Interviewer: The target is the UPF0342 protein MGAS2096_Spy0691 from Streptococcus pyogenes: MSQEIYDYANQLERAVRALPEYQKVLEVKEAIQADASASELFDEFVAMQEKIQGMMQSGQMPTAEEQTSIQELSQKIEANDQLKAYFEAQQALSVYMSDIERIVFAPLKDLVK

The starting binder is a nanobody of 120 residues: EVQLVESGGGVVQPGRSLRLSCAASGFTVSSFEMHWVRQAPGKGLEWIGWIRTSGSTDYNPSLKSLVTISRDDSTNTLYLQMNSLRAEDTAIYYCARPHEGLGPFFLEYWGKGTLVTVSS

The predicted pose of the binder on its target:
């Protein structure tokens, strides 16, 4: 039984890798890494996202200046075809991952009800 | 057109509970990480929490025991349940949706807010 649950987990991991949405993320990520300007913009986005996430987890929100920076960064991303394609693919993949999370954790949620 | 309309605010006595609603149109609420944010008079914005597309939630640690976020996919509506209200919970309460495709943290659409006044 415990060996079998790990086999199911490995099957799920392979199924996720086989998703067209997963394959699209890999394809575009390689294209971004091969383009210095796209890669630099991607790093800027990751840094800003981490900053905002930390602020929210402490109960804060971006200041007016930070909101302006976020808007400017968003516009640069929307103007970059590779980054736009990356985030579109990530959005599609995240729907699958959210559904899987809900299904996998349902037994644990049932235990605390 | 994306629209968010908060409702359910008003004057409420300390210690009472209140449920706020956020009616969404122009998009499916379960397809986005939806946020609640508030702004007390003379203060900056404060993050309350979010509900993920999976239905799981995270909250501001200082509010975690007092609030619950839920959604009703059949009515495309987001909810904020607030319990044991205090004077410091007086604020304008907003729901917000992130930028499509830029992850869950870059908030693009906001409602006009609903005022909650906690007063004896």
């Amino acid at each position: 039984m415990s060996q079998e649950i790990y086999d199911y987990a490995n099957q799920l991991e392979r199924a996720v890798r086989a998703l067209p949405e997963y394959q699209k993320v890999l394809e575009v990520k390689e294209a971004i890494q091969a383009d210095a300007s796209a890669s630099e913009l991607f790093d800027e986005f990751v840094a800003m996202q981490e900053k905002i996430q930390g602020m929210m987890q402490s109960g804060q929100m971006p200041t007016a200046e930070e909101q302006t920076s976020i808007q400017e960064l968003s516009q640069k991303i929307e103007a970059n075809d590779q980054l736009k394609a990356y985030f579109e693919a990530q959005q599609a993949l995240s729907v699958y991952m959210s559904d899987i999370e809900r299904i996998v954790f349902a037994p644990l949620k049932d235990l605390v009800k | 057109e994306v629209q968010l309309v908060e409702s359910g605010g008003g004057v409420v006595q300390p210690g009472r509970s209140l449920r706020l609603s956020c009616a969404a149109s122009g998009f499916t609420v379960s397809s986005f990480e939806m946020h609640w944010v508030r702004q007390a008079p003379g203060k900056g914005l404060e993050w309350i929490g979010w509900i993920r597309t999976s239905g799981s939630t995270d909250y501001n640690p200082s509010l975690k025991s007092l609030v619950t976020i839920s959604r009703d996919d059949s009515t495309n509506t987001l909810y904020l349940q607030m319990n044991s209200l205090r004077a410091e919970d007086t604020a304008i309460y907003y729901c917000a949706r992130p930028h499509e495709g830029l992850g869950p943290f870059f908030l693009e659409y906001w409602g006009k807010g609903t005022l909650v006044t906690v007063s004896s």

Where do they meet?

Designer: At a mostly helical site. The binder's CDR3 sets Leu102, Phe105 and Phe106 against a largely hydrophobic surface that includes the target's Phe45, Ile52, Ile70 and Phe87. The binder's His35 and framework residues, including Val37, Leu45 and Trp47, cover the target's Met56 and the loop carrying Gly59 and Met61. CDR2 reaches the target's Ser98. Numbering is sequential along each chain, with no antibody scheme. All structures and outcomes here are computed, and none is measured by experiment.

Interviewer: What does F105Y do in CDR3?

Designer: It scores above the start and becomes the running best. Tyrosine lies against the target's Gln49, Ile52, Gln53 and Met56, just as phenylalanine does. A hydroxyl may suit those glutamines, but the unchanged contacts don't explain the gain.

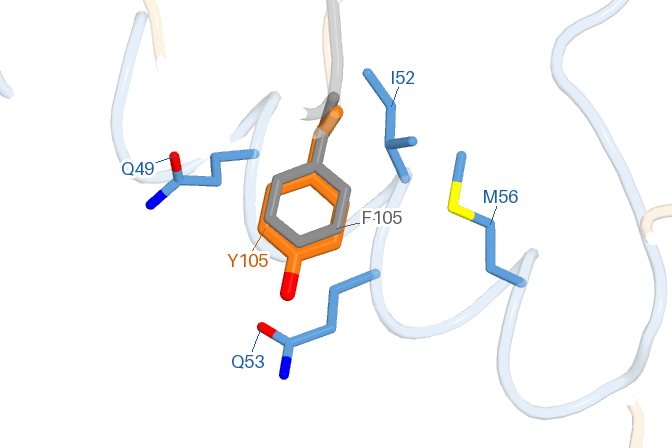
F105Y is shown with the old side chain in gray, the new one in orange, and target residues Gln49, Ile52, Gln53 and Met56 in blue. In every panel, a dashed line is a polar contact in that particular model; some don't hold up in repeat predictions, and the text doesn't count them.

Interviewer: And H35L, in CDR1?

Designer: Predicted binding is far weaker. Histidine rests on the target's Met56, whereas with leucine the binder cannot be placed reliably, so there are no new contacts to interpret.

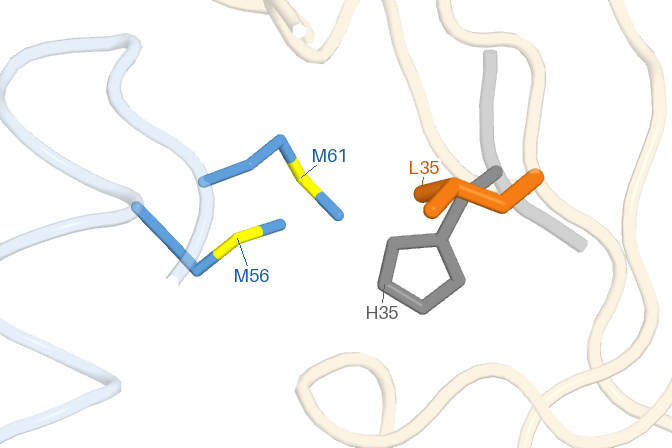
H35L is shown with the target's Met56 and Met61.

Interviewer: What about H35M?

Designer: That also scores far below the running best, again without a trustworthy binding arrangement. Neither hydrophobic chain substitutes for histidine beside the target's Met56, which suggests that its flat ring or its polarity matters.

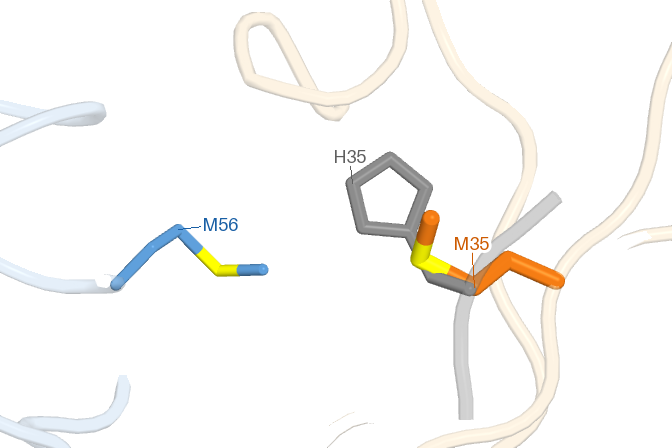
H35M is shown with the target's Met56.

Interviewer: How does G101L fare in CDR3?

Designer: Computed binding goes up, and the replacement joins F105Y in the running best. Glycine only grazes the target's Phe87 and Gln91, while leucine settles against Glu88 and Gln91, probably covering the nonpolar parts of their side chains.

Other contacts adjust too. The binder's Trp50 reaches target Met56, its Leu102 reaches target Phe45, and its Glu100 backbone hydrogen bonds to target Gln91. Its Trp110 leaves target Met61.

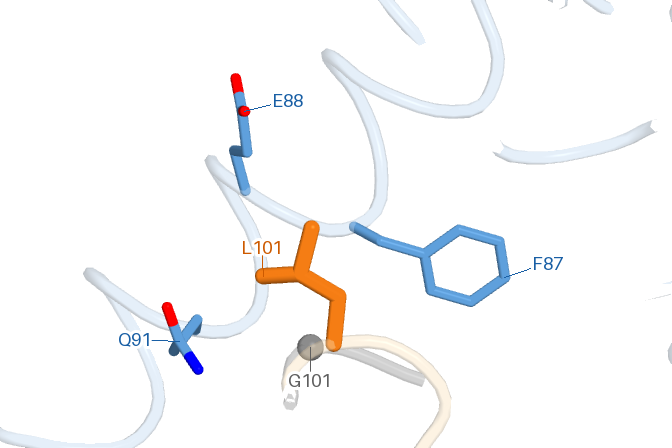
G101L is shown with the target's Phe87, Glu88 and Gln91.

Interviewer: What happens with Y105D?

Designer: The design is predicted to bind worse. In the running best, the binder's Tyr105 now hydrogen bonds to the target's Gln53 on top of its packing. Aspartate merely brushes Ile52 and Gln53, and the binder shifts: its His35 leaves target Met56, and its framework rearranges along the target loop. A short, charged group seems poorly suited to this partly hydrophobic patch.

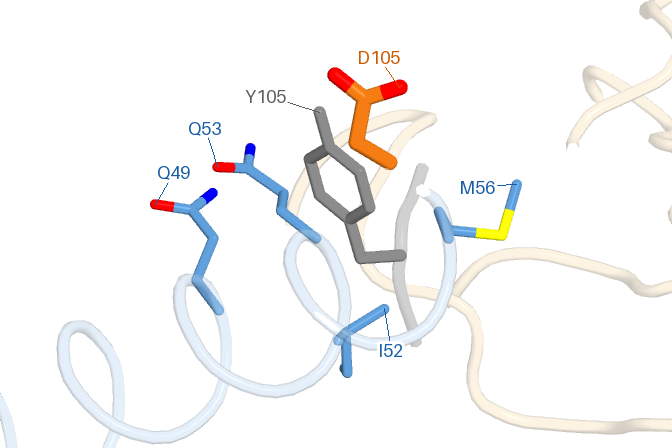
Y105D is shown with the target's Gln49, Ile52, Gln53 and Met56.

Interviewer: And methionine there, Y105M?

Designer: Computed binding goes down sharply. Methionine keeps the target's Ile52, Gln53 and Met56 but loses Gln49 and the hydrogen bond. Elsewhere, the binder's Trp50 leaves target Met56 and its Leu102 leaves target Phe45. Hydrophobic character alone appears insufficient.

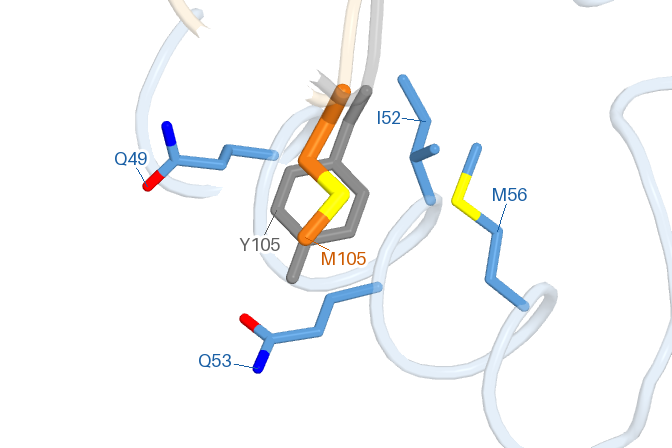
Y105M is shown with the target's Gln49, Ile52, Gln53 and Met56.

Interviewer: How about Y105N?

Designer: It scores far below the running best. Asparagine touches the target's Ile52 and Gln53, but it misses Gln49 and Met56 and does not reproduce the hydrogen bond. It is probably too small to span the patch.

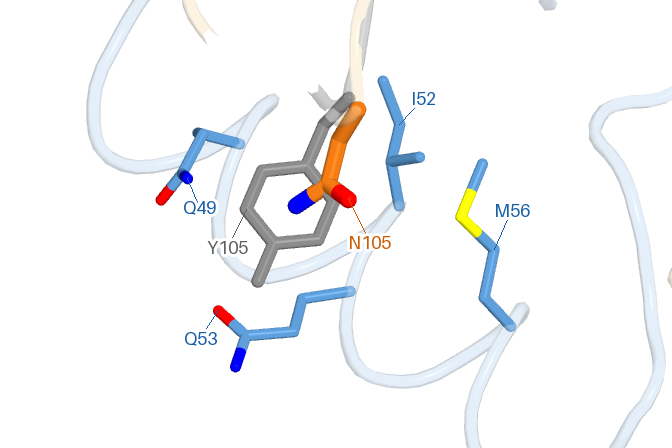
Y105N is shown with the target's Gln49, Ile52, Gln53 and Met56.

Interviewer: What does the neighbouring replacement F106V do?

Designer: Predicted binding is about the same, so phenylalanine stays. Its ring contacts the target's Phe45, Met48, Gln49, Ile52, Ile70 and Leu73, while valine retains only Met48 and Ile70. The contacts don't explain why that loss costs so little. A residue with many neighbours is not necessarily sensitive to replacement.

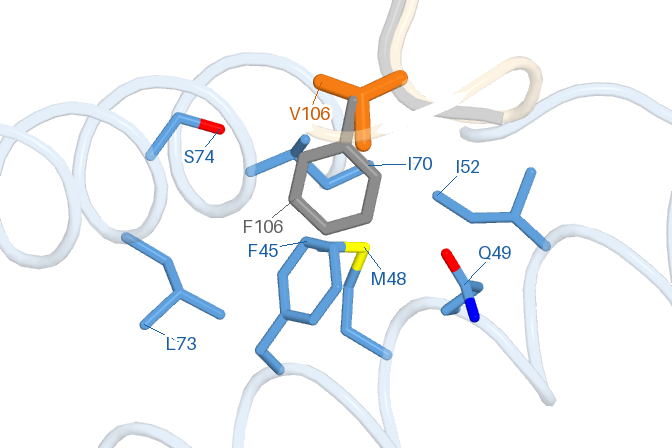
F106V is shown with target residues including Phe45, Met48, Ile52, Ile70 and Leu73.

Interviewer: And F32Y, in CDR1?

Designer: It scores about level with the running best and is not kept. Neither ring makes lasting contact with the target, so the added hydroxyl has no evident partner there.

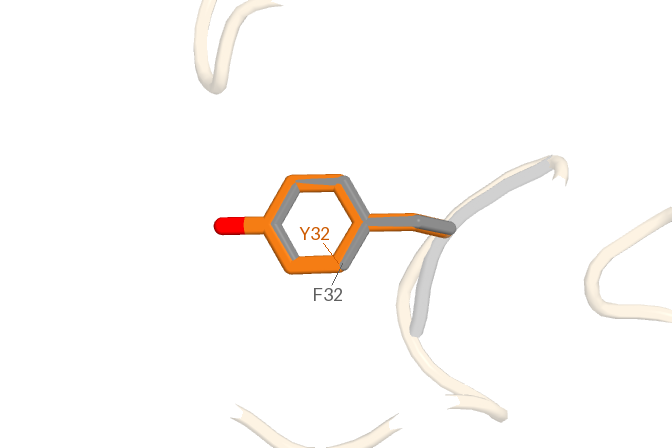
F32Y is shown with no target residue close enough to be drawn.

Interviewer: What about W50F, in CDR2?

Designer: Computed binding hardly changes, and tryptophan stays. The smaller ring loses the target's Met56, but the binder's Leu107 picks up that residue. Binder Thr53 also hydrogen bonds to target Ser98, and binder Trp110 returns to target Met61. These gains may offset the loss.

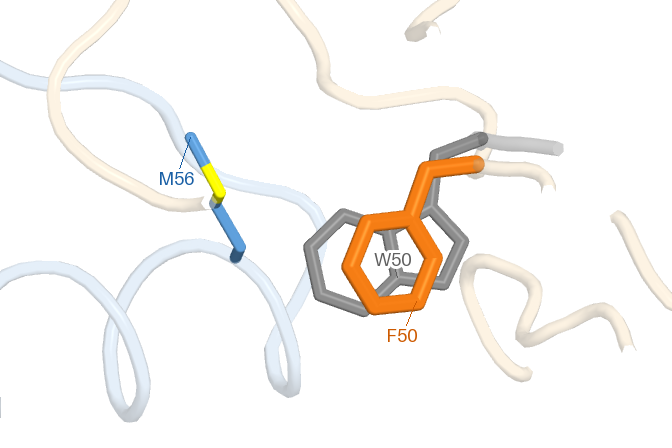
W50F is shown with the target's Met56.

Interviewer: Back in CDR3, how does Y105Q do?

Designer: It is predicted to bind much worse. Glutamine touches the target's Ile52 and Met56 but gives up Gln49 and Gln53, including the hydrogen bond. The binder's His35 also loses target Met56. Taken together, the replacements at binder position 105 suggest that a broad aromatic ring supplies something that neither polar groups nor flexible chains can.

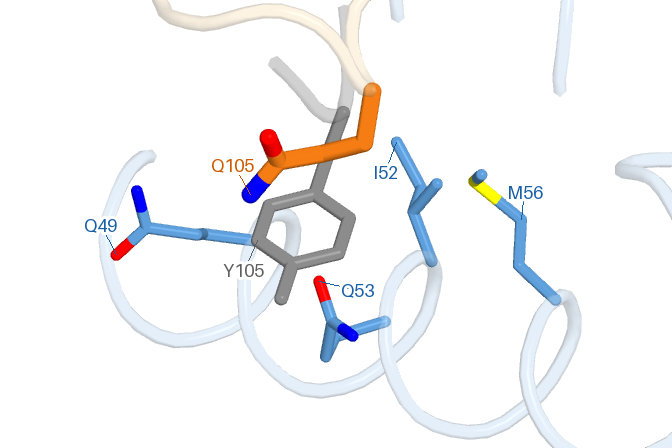
Y105Q is shown with the target's Gln49, Ile52, Gln53 and Met56.

Interviewer: And L102K, in the same loop?

Designer: Predicted binding is much weaker. Leucine nestles among the target's Phe45, Ser74, Ile77 and Phe87. Lysine hydrogen bonds to Ser74 and forms a salt bridge with target Glu78, but abandons the hydrophobic partners. The polar contacts apparently cannot repay the lost packing and the cost of drawing a charge out of water.

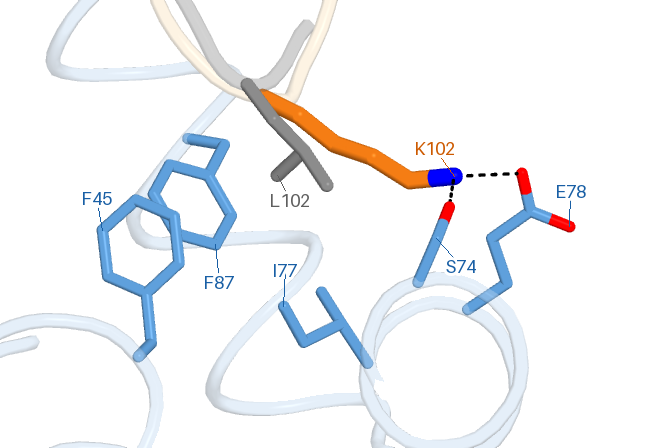
L102K is shown with the target's Phe45, Ser74, Ile77, Glu78 and Phe87.

Interviewer: What does S56L do in CDR2?

Designer: This design is predicted to bind better and becomes the running best, with F105Y and G101L retained. Serine has no stable target contact, whereas leucine reaches the target's Glu101 and Phe105. Nearby, the binder's Arg52 gains a salt bridge with that glutamate, and its Thr53 and the backbone of its Ser54 hydrogen bond to target Ser98. Binder Leu102 does lose target Phe45, but the added leucine plausibly buries more surface and steadies CDR2 against the helix.

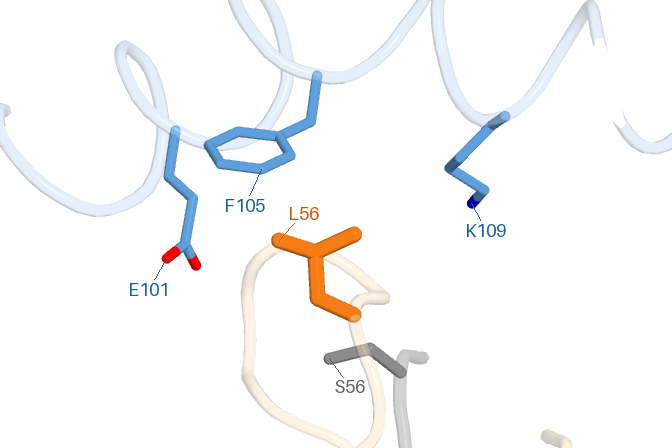
S56L is shown with the target's Glu101, Phe105 and Lys109.

Interviewer: How about S54D, close by?

Designer: Computed binding goes down. Serine hydrogen bonds to the target's Ser98 and Glu101 and fits against Glu101 and Arg102. Aspartate holds none of these contacts. The binder's Arg52 and Leu56 also lose target Glu101, and its Thr53 loses target Ser98. Repulsion from the glutamate may contribute.

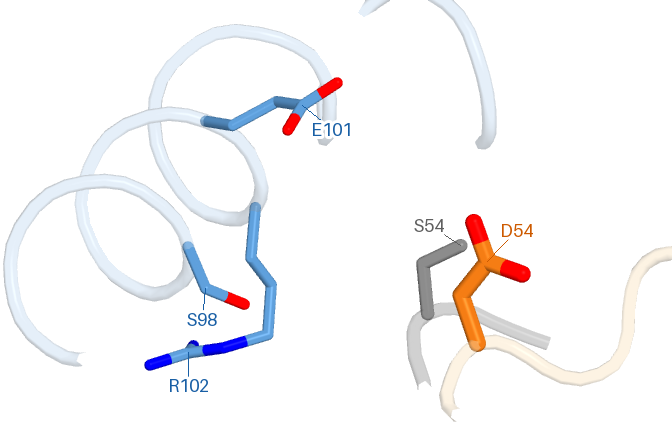
S54D is shown with the target's Ser98, Glu101 and Arg102.

Interviewer: And R52E, also in CDR2?

Designer: It scores below the running best. Arginine's salt bridge with the target's Glu101 disappears, and the new glutamate finds no steady partner, as one might expect when like charges face each other.

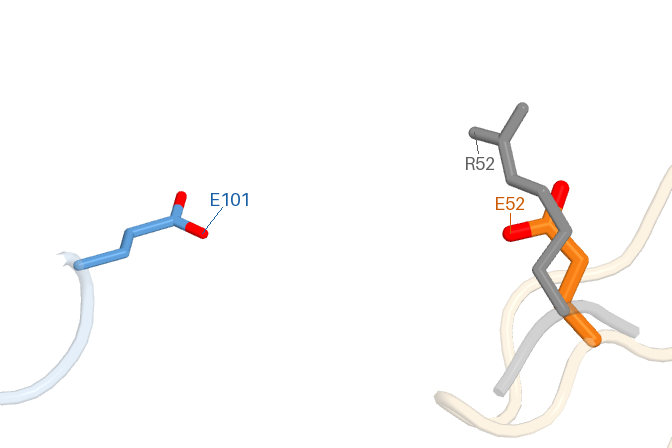
R52E is shown with the target's Glu101.

Interviewer: What about R52K?

Designer: Predicted binding is essentially unchanged, and arginine stays. Lysine makes the same salt bridge with the target's Glu101. Alongside R52E, this suggests that the positive charge matters more than the group carrying it.

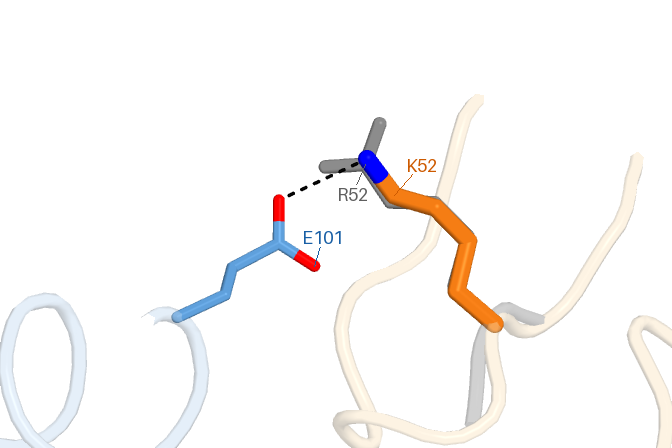
R52K is shown with the target's Glu101.

Interviewer: How does S54N fare?

Designer: Predicted binding is weaker. Asparagine touches the target's Ser98 and Arg102 and hydrogen bonds to the Ser98 backbone. However, serine's contacts with target Glu101 are gone, as is the bond from binder Thr53 to target Ser98. Since asparagine is neutral, charge is unlikely to be the only constraint here.

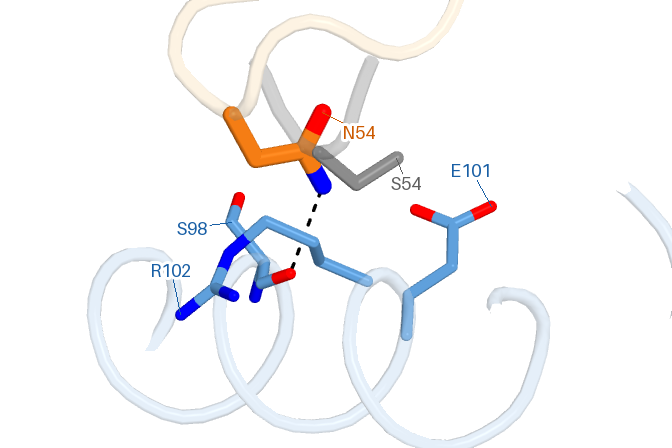
S54N is shown with the target's Ser98, Glu101 and Arg102.

Interviewer: And S54Y?

Designer: The design scores below the running best. In place of serine's hydrogen bonds, tyrosine only skims the target's Glu101, and the binder's Arg52 and Leu56 both lose that residue. Every replacement tried here is larger than serine, so limited room is a plausible shared cause.

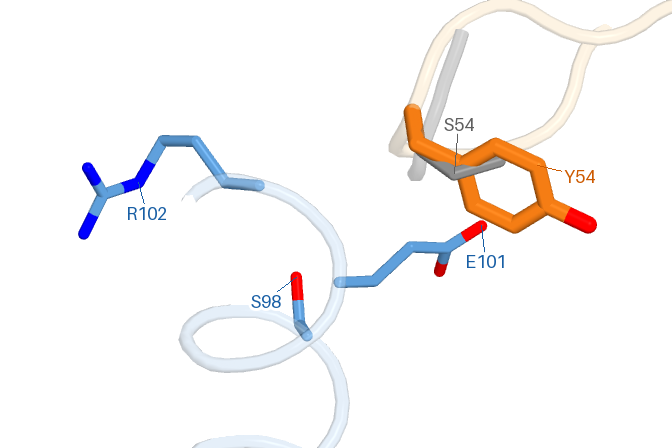
S54Y is shown with the target's Ser98, Glu101 and Arg102.

Interviewer: Which design is best overall?

Designer: The one with F105Y+G101L+S56L. It scores far above the start, and its interface is predicted with confidence. Its sequence is: EVQLVESGGGVVQPGRSLRLSCAASGFTVSSFEMHWVRQAPGKGLEWIGWIRTSGLTDYNPSLKSLVTISRDDSTNTLYLQMNSLRAEDTAIYYCARPHELLGPYFLEYWGKGTLVTVSS

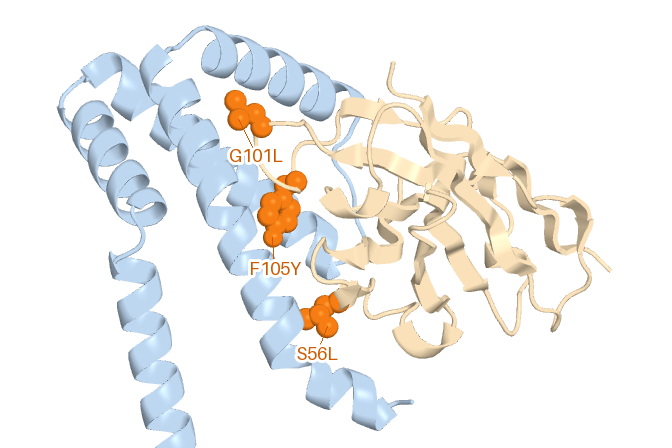
The whole final complex is shown with the target in pale blue, the binder in pale orange, and the side chains of F105Y+G101L+S56L as orange spheres.

Interviewer: So what does this target want from a binder?

Designer: In CDR3, the predictions favor an aromatic ring at 105, preferably tyrosine, across the target's Gln49, Ile52, Gln53 and Met56. They favor leucine at binder position 102, against target Ile77 and Phe87, and at binder position 101, beside target Phe87 and Glu88.

In CDR2, they favor a positive charge at 52, a small hydrogen-bonding serine at 54 and leucine at 56, all gathered around the target's Glu101. They also favor keeping the binder's His35 on target Met56. Framework residues Val37, Leu45 and Trp47 hold the target loop in the model, though no replacement tests them.

The binder tolerates valine at 106, phenylalanine at 50 and tyrosine at 32, each alone and without a computed gain. The predictions argue against losing the ring at 105, putting lysine at 102, reversing the charge at 52, enlarging Ser54, or exchanging His35 for leucine or methionine.